# Mutating a helical minibinder against a cyclin-dependent kinase regulatory subunit

The target is a eukaryotic cyclin-dependent kinase regulatory subunit: MTHELAARIEYSEKYVDDTHEYRHVLLPKEMQRSLPDRLLAETEWRQLGVQQSRGWVHYAIHKPEPHILLFRRPLGTDPTTGRVNSSMEREAKEKYAQEMGQVRQ

The starting design is a 66-residue minibinder: NIIEELKKLDKELFFLWAQVQIFKEKHVEPLPDKYRKDGERFVEEVSADIDNIMAKVKEMIEKLSQ

Predicted starting complex, target first:
């Protein structure tokens, strides 16, 4: 049962702004009744079968669809450790600014 | 297939809803007190409109799946 439910989890592509990268994860709708009405800790959403790198924070709830988990982490987060250092943050912000500059040029 | 295209549309609407929440955090919450309530009402109204459209898309998917 949990193996079958985990196979039905859908992962969005990432989207970004100048401080964070974001993603949302769609749990099977039948799992909605077992979700608490609050943000989940990392251990909690991993126990639901969500498989993603480190550093993601469940930061918001879409109340009509609470089975969709909204995640974000700072730009430049090391996916292995979940931490951000100054070099990685600077590089990630420079990449974002370059991409936005292409639209202006 | 129309059902798959409607599901794609629903996913795009959810992306839009998420972007509106980010807009609220980045641009409405820092507003001076004078304008913050207006910005919050704007976001609330737009978010609700997006939710209504998503509900209509889901209803059509349901209808066509029967």
């Amino acid at each position: 049962m949990t193996h079958e439910l985990a196979a039905r989890i859908e992962y969005s592509e990432k989207y970004v702004d100048d401080t964070h990268e974001y993603r949302h994860v769609l749990l099977p709708k039948e799992m909605q009744r077992s979700l608490p009405d609050r943000l989940l800790a990392e251990t909690e959403w991993r126990q639901l079968g969500v498989q993603q790198s480190r550093g993601w924070v469940h930061y918001a709830i879409h109340k009509p669809e609470p089975h969709i988990l909204l995640f974000r982490r700072p730009l430049g987060t090391d996916p292995t450790t979940g931490r951000v250092n100054s070099s990685m943050e600077r590089e990630a912000k420079e990449k974002y600014a370059q991409e936005m500059g292409q639209v202006r040029q | 297939n129309i059902i798959e295209e409607l599901k794609k549309l629903d996913k795009e609407l959810f992306f839009l809803w998420a972007q509106v929440q980010i807009f609220k955090e980045k641009h409405v919450e820092p507003l001076p007190d004078k304008y913050r309530k207006d910005g919050e009402r704007f976001v609330e109204e737009v978010s609700a409109d997006i939710d209504n459209i998503m509900a209509k898309v889901k209803e059509m998917i349901e209808k066509l799946s029967q």

The site spans target strand residues Y22, H24, I68, L70 and R72 and neighboring loops, which include Y15, D17 to T19, Y59, I61, H62, P64 and E65. The binder's first helix lays F14, F15, W17, A18 and I22 against this surface, with salt bridges from K11, E25 and K26. Its second helix contributes D51 and K58.

Every structure and outcome here is computed, and none comes from a binding experiment. Mutations are always in the binder, and each variant is built on and compared with the best design so far.

## K11E + F15I + E25D + K58F

This variant ranks far lower than the start. Originally, binder K11, E25 and K58 pair with target E10, R72 and E65, while F15 rests on target Y15 and H24. Reversing one charge, shortening another side chain and removing a third charge could disturb these pairings, but the variant has no reliable predicted placement to show what happens.

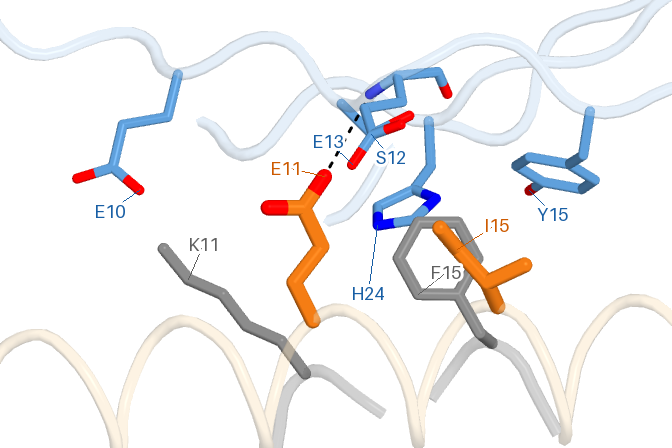
F15I and K11E near target E10, Y15 and H24, with old side chains gray, new ones orange and target residues blue. These views use one predicted model apiece and draw its polar contacts as dashes; the description keeps to bonds found in a majority of the models.

## F15H

F15H leaves the ranking about level. Histidine touches target Y15 and H24 just as phenylalanine does, suggesting that a more polar ring is tolerated here. The starting design stays.

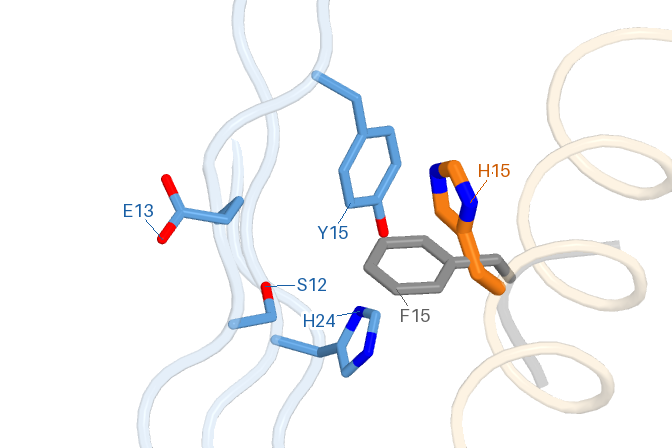
F15H beside target Y15 and H24.

## F14L + R41K + F42L + M54L

Together these give a poorer predicted binder. Binder F14 nestles among target H24, H62, I68 and L70, and the smaller leucine no longer reaches L70. Binder A18 also loses target Y15, although K58 gains packing against target E65. Positions 41 and 42 make no lasting target contact, and 54 only grazes it, so thinner packing at 14 is a plausible but unisolated cause.

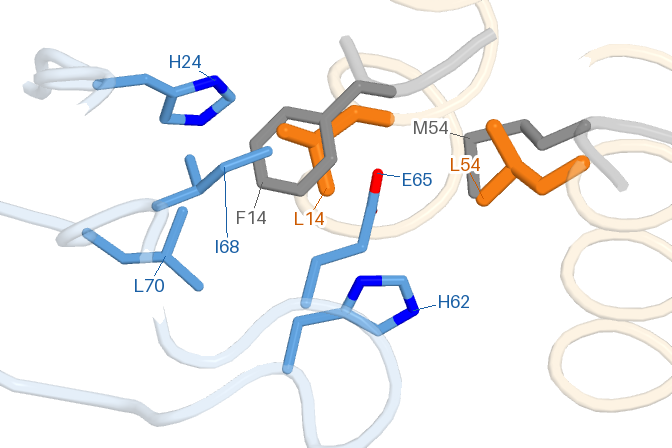
F14L and M54L with target H24, H62, E65, I68 and L70.

## K58H

With K58H, the design ranks far lower. Lysine's salt bridge to target E65 gives way to a glancing touch, and binder A18 loses target Y15. Histidine is shorter and mostly uncharged, so this position probably needs reach and a positive charge.

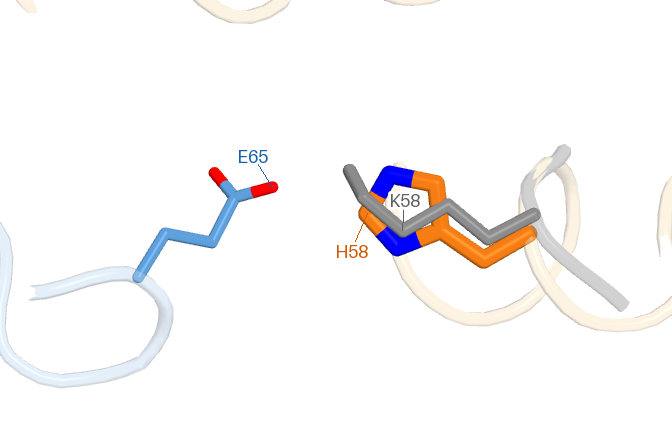
K58H opposite target E65.

## F15M

F15M is a better predicted binder and becomes the best design so far. Methionine meets the same target residues, Y15 and H24, so the contacts alone do not explain the gain. Its flexible side chain may settle against them more easily than a rigid ring.

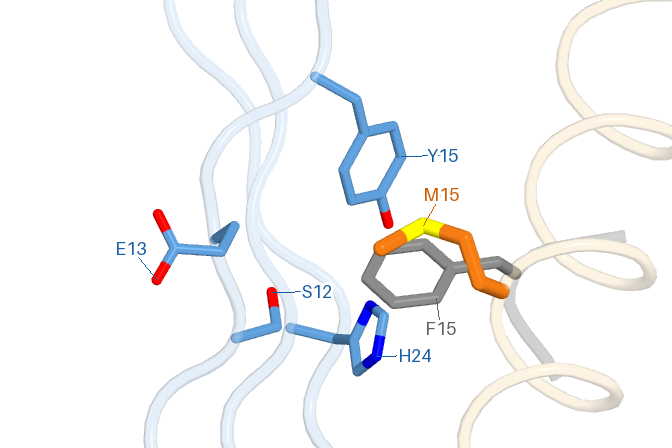
F15M beside target Y15 and H24.

## E25L + V46I

The pair ranks higher, and both mutations are carried forward. Position 25 trades a salt bridge with target R72 for leucine packing against target Y59, while position 46 has no persistent target contact. Binder W17 gains target I61 and M54 gains target H62. Meanwhile, binder K11 loses its salt bridge, M15 loses target H24 and A18 loses target Y15.

The binder seems to shift toward the target's Y59 to H62 stretch. Burying nonpolar surface can outweigh an exposed ion pair, though I46 may also contribute through the binder's own packing.

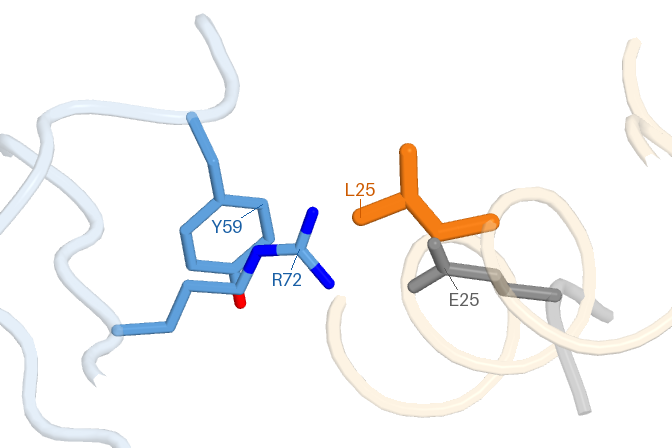
E25L near target Y59 and R72.

## M15F + R36K + D51N + E62K

This combination ranks lower. The restored binder F15 still touches target Y15, and N51 keeps aspartate's hydrogen bond to target H62 while adding contact with P64. Binder positions 36 and 62 form no stable target contacts. Undoing the helpful F15M may account for some of the drop, which the contacts do not explain.

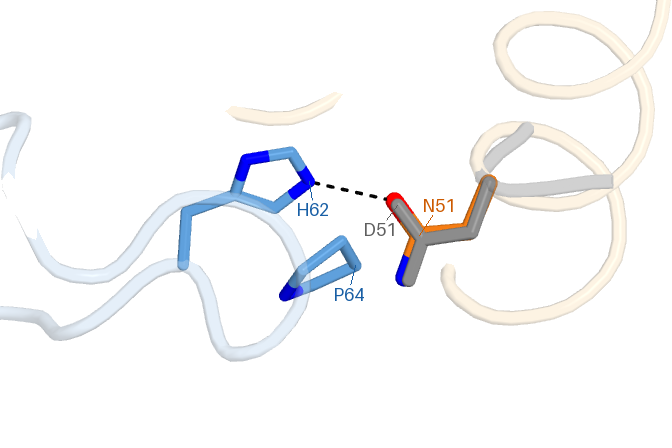
D51N with target H62 and P64.

## F14V

Valine at 14 makes a much poorer predicted binder. Of phenylalanine's target partners, it keeps H24 and loses H62, I68 and L70. Binder M15 regains target H24 and W17 gains a hydrogen bond to target H62, but these do not compensate. Valine is probably too small to fill the space, and it also suits helices less well.

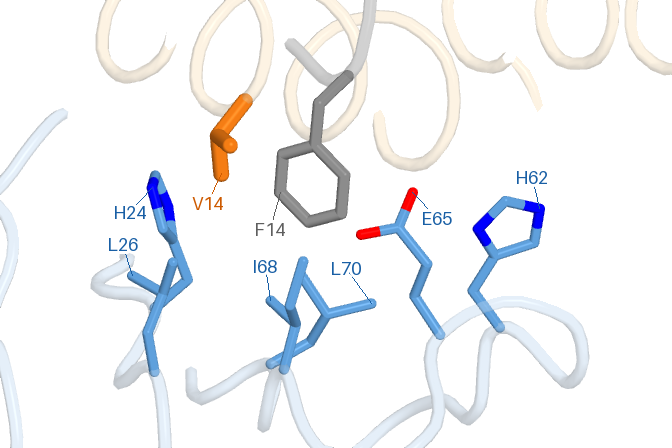
F14V among target H24, H62, I68 and L70.

## A18T

A18T ranks about the same and is not kept. Alanine only brushes target Y15, Y59 and L70, whereas threonine sits firmly against Y15 and L70. The cost of burying a hydroxyl may cancel the extra contact.

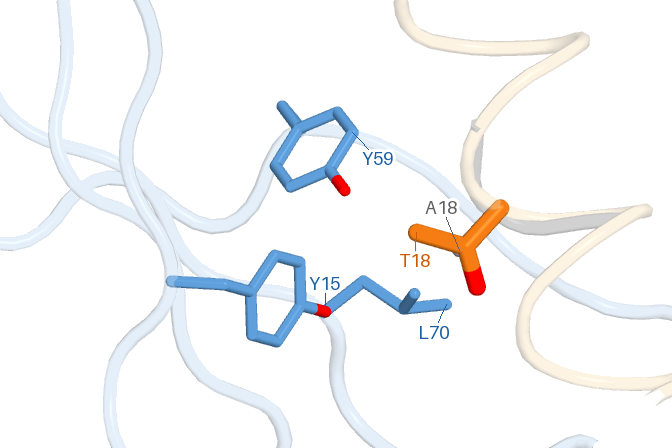
A18T near target Y15, Y59 and L70.

## K58Y

The ranking falls sharply with K58Y, and the complex cannot be modelled with confidence. Tyrosine cannot form lysine's salt bridge to target E65. As with histidine, a ring appears to be a poor substitute for the charge.

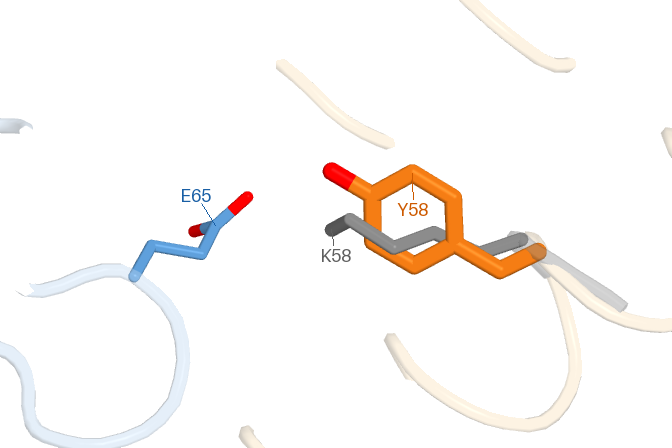
K58Y near target E65, with the variant overlaid on the earlier design's pose.

## Q19G + I22M + L25I + K58V

This variant ranks far lower, with its position on the target uncertain. Beforehand, binder Q19 skims target Y15, I22 contacts target Y22 and Y59, and L25 contacts Y59. Glycine may loosen the helix, and the changes at 22 and 25 reshape its nonpolar face. Yet losing the charge at 58 could be enough, given the single mutations there.

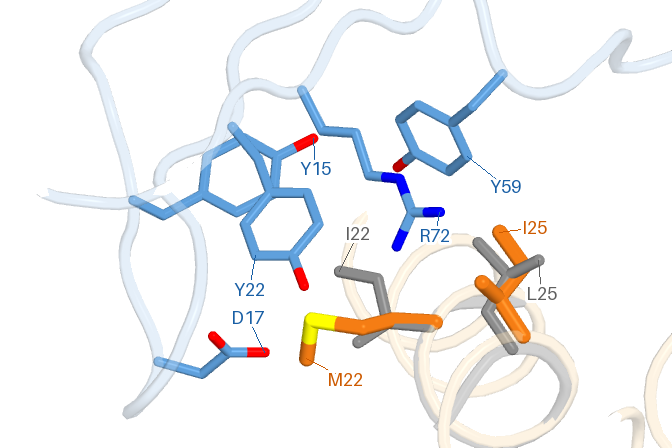
I22M and L25I near target Y22, Y59 and R72, with the variant overlaid on the earlier design's pose.

## K26F + D51L

A far poorer predicted binder results, with no dependable binding geometry. Binder K26 normally bridges to target D17 and D18 and hydrogen-bonds to T19, while D51 hydrogen-bonds to target H62. Neither nonpolar replacement can make these bonds, and their separate effects are unknown.

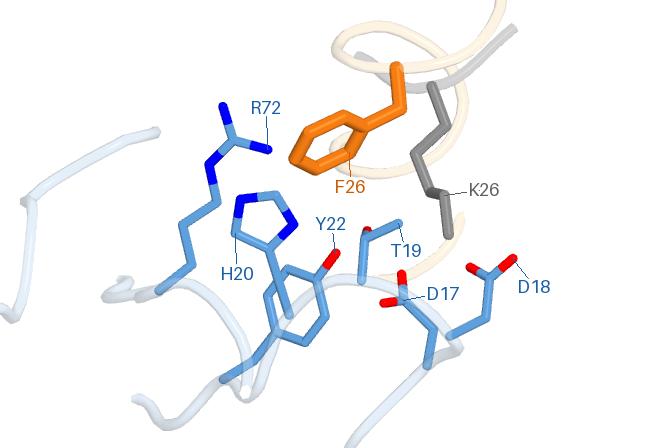
K26F near target D17, D18 and T19, with the variant overlaid on the earlier design's pose.

## F14M + M15Q + K26R + K58E

These mutations rank far lower and leave the docking unresolved. They remove the ring at 14, put a polar group where M15 meets target Y15, and enlarge the cation facing target D17 and D18. K58E also places an acid where lysine paired with target E65, so repulsion is a likely contributor.

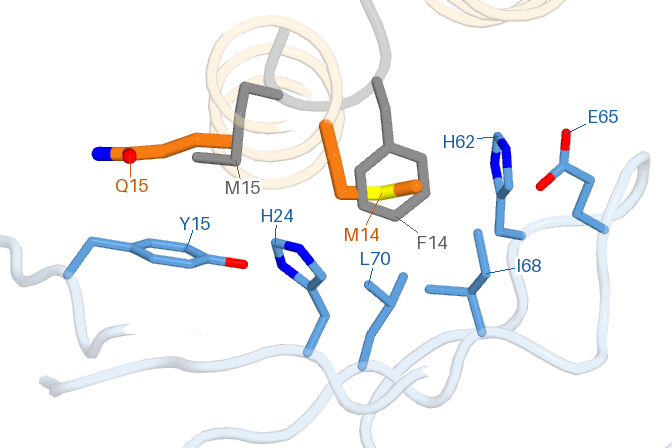
F14M and M15Q with target Y15, H24, H62, I68 and L70.

## I22V + D51Q

Here too the design ranks much lower, and no trustworthy complex emerges. Valine offers less surface than isoleucine to target Y22 and Y59. Glutamine is longer than aspartate and neutral, which may spoil the hydrogen bond to target H62. Either change could be responsible.

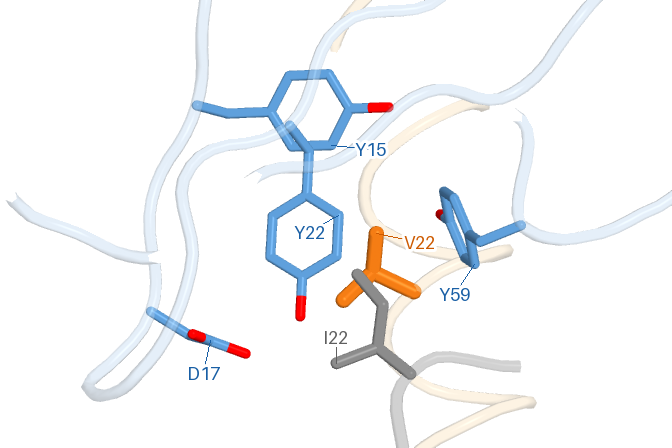
I22V near target Y22 and Y59.

## M15P + L25I + D51Y + K58M

The result is a much poorer predicted binder whose placement is unreliable. Proline tends to break a helix, here at the contact with target Y15, and isoleucine changes the shape facing target Y59. Tyrosine replaces target H62's compact partner, and methionine lacks the charge for target E65. No single cause can be separated out.

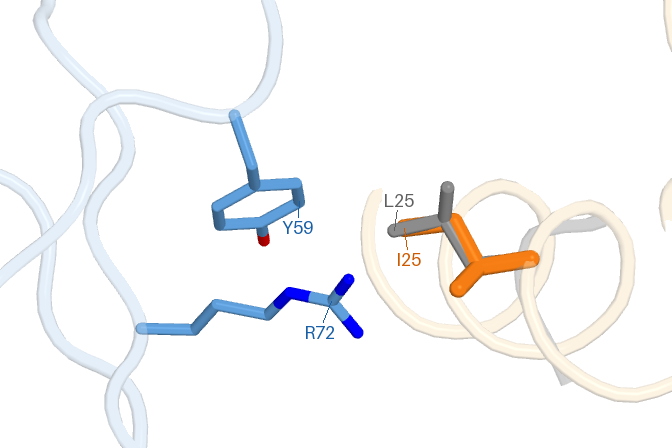
L25I near target Y59 and R72, with the variant overlaid on the earlier design's pose.

## F14Y + K26F

This pair ranks far lower, again without a well-defined complex. F14Y adds a hydroxyl to a ring lying against nonpolar target I68 and L70, and K26F removes the cation serving target D17 and D18. Both variants containing K26F fare badly, which casts suspicion on it without clearing F14Y.

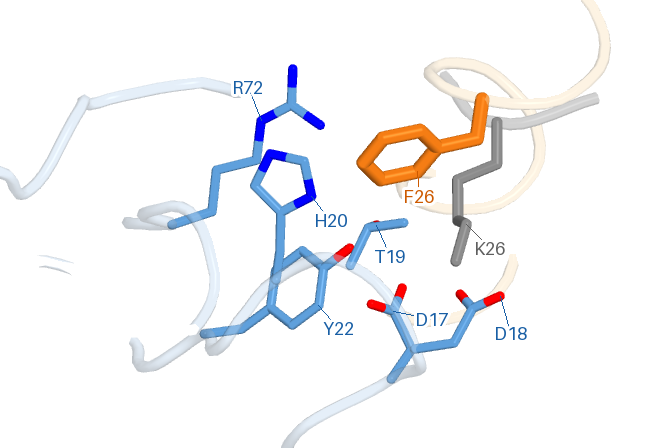
K26F by target D17, D18 and T19, with the variant overlaid on the earlier design's pose.

## A18V + M54K + M60R + E62K

This set ranks higher and becomes the best design so far. Binder V18 presses on target Y15, which alanine only grazes. K54 retains methionine's packing on target H62 and adds a salt bridge to target E65, a good match for lysine's hydrocarbon stem and charged tip. Binder L25 gains target R72 and D51 packs closer to target H62, while F14 loses target L70.

Binder R60 and K62 make no sustained target contact, though they add positive charge. The new salt bridge is an attractive explanation, but the credit belongs to the whole set.

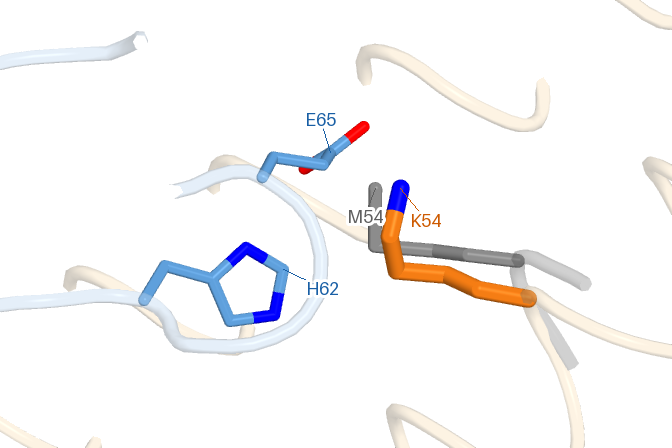
M54K with target H62 and E65.

## I22F

I22F gives a far poorer predicted binder. The ring keeps target Y22 and adds target Y15, while binder K11 recovers its salt bridge and F14 regains target L70. However, binder W17 loses target I61, and L25 loses target Y59 and R72. The bulkier residue probably tilts the helix away from these partners.

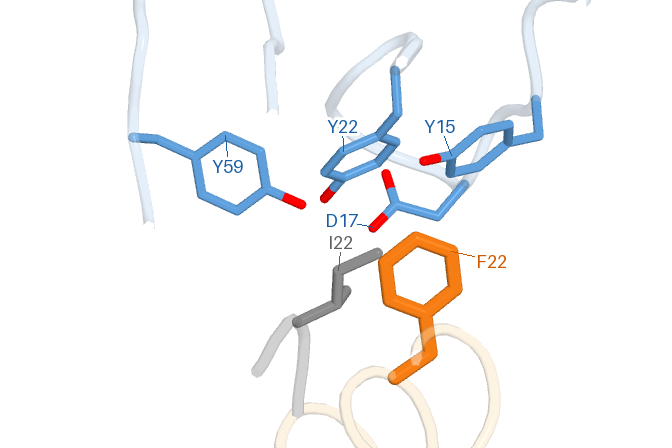
I22F among target Y15, D17, Y22 and Y59.

## The resulting design

The best design overall carries F15M + A18V + E25L + V46I + M54K + M60R + E62K. It ranks far higher than the start and has a confidently predicted interface.

Its sequence is: NIIEELKKLDKELFMLWVQVQIFKLKHVEPLPDKYRKDGERFVEEISADIDNIKAKVKERIKKLSQ

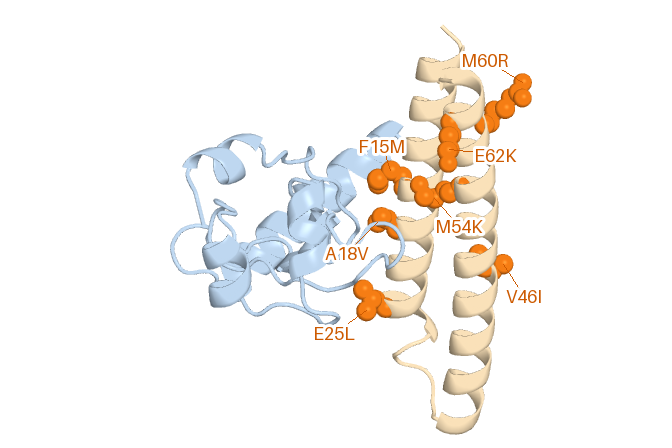
The final complex, with the target pale blue, the binder pale orange and side chains that differ from the start as orange spheres.

## What this target wants

The predictions favor a fitted nonpolar face on the binder's first helix. A large aromatic F14 sits among target H24, H62 and I68, and W17, never mutated here, covers target I61, H62 and L70. Flexible M15 and compact V18 meet target Y15, I22 meets target Y22, and L25 lies against target Y59 and R72.

Around this face, they favor positive charges opposite the target's acidic loops: binder K26 for D17 and D18, and K58 for E65, joined by K54. Binder D51 supplies a short hydrogen-bonding partner for target H62.

The clearest things to avoid are a small side chain at binder position 14, a bulky ring at 22 and loss of the lysine at 58. Nonpolar replacements at 26 and 51 also look unfavorable, although that evidence comes only from combined mutations.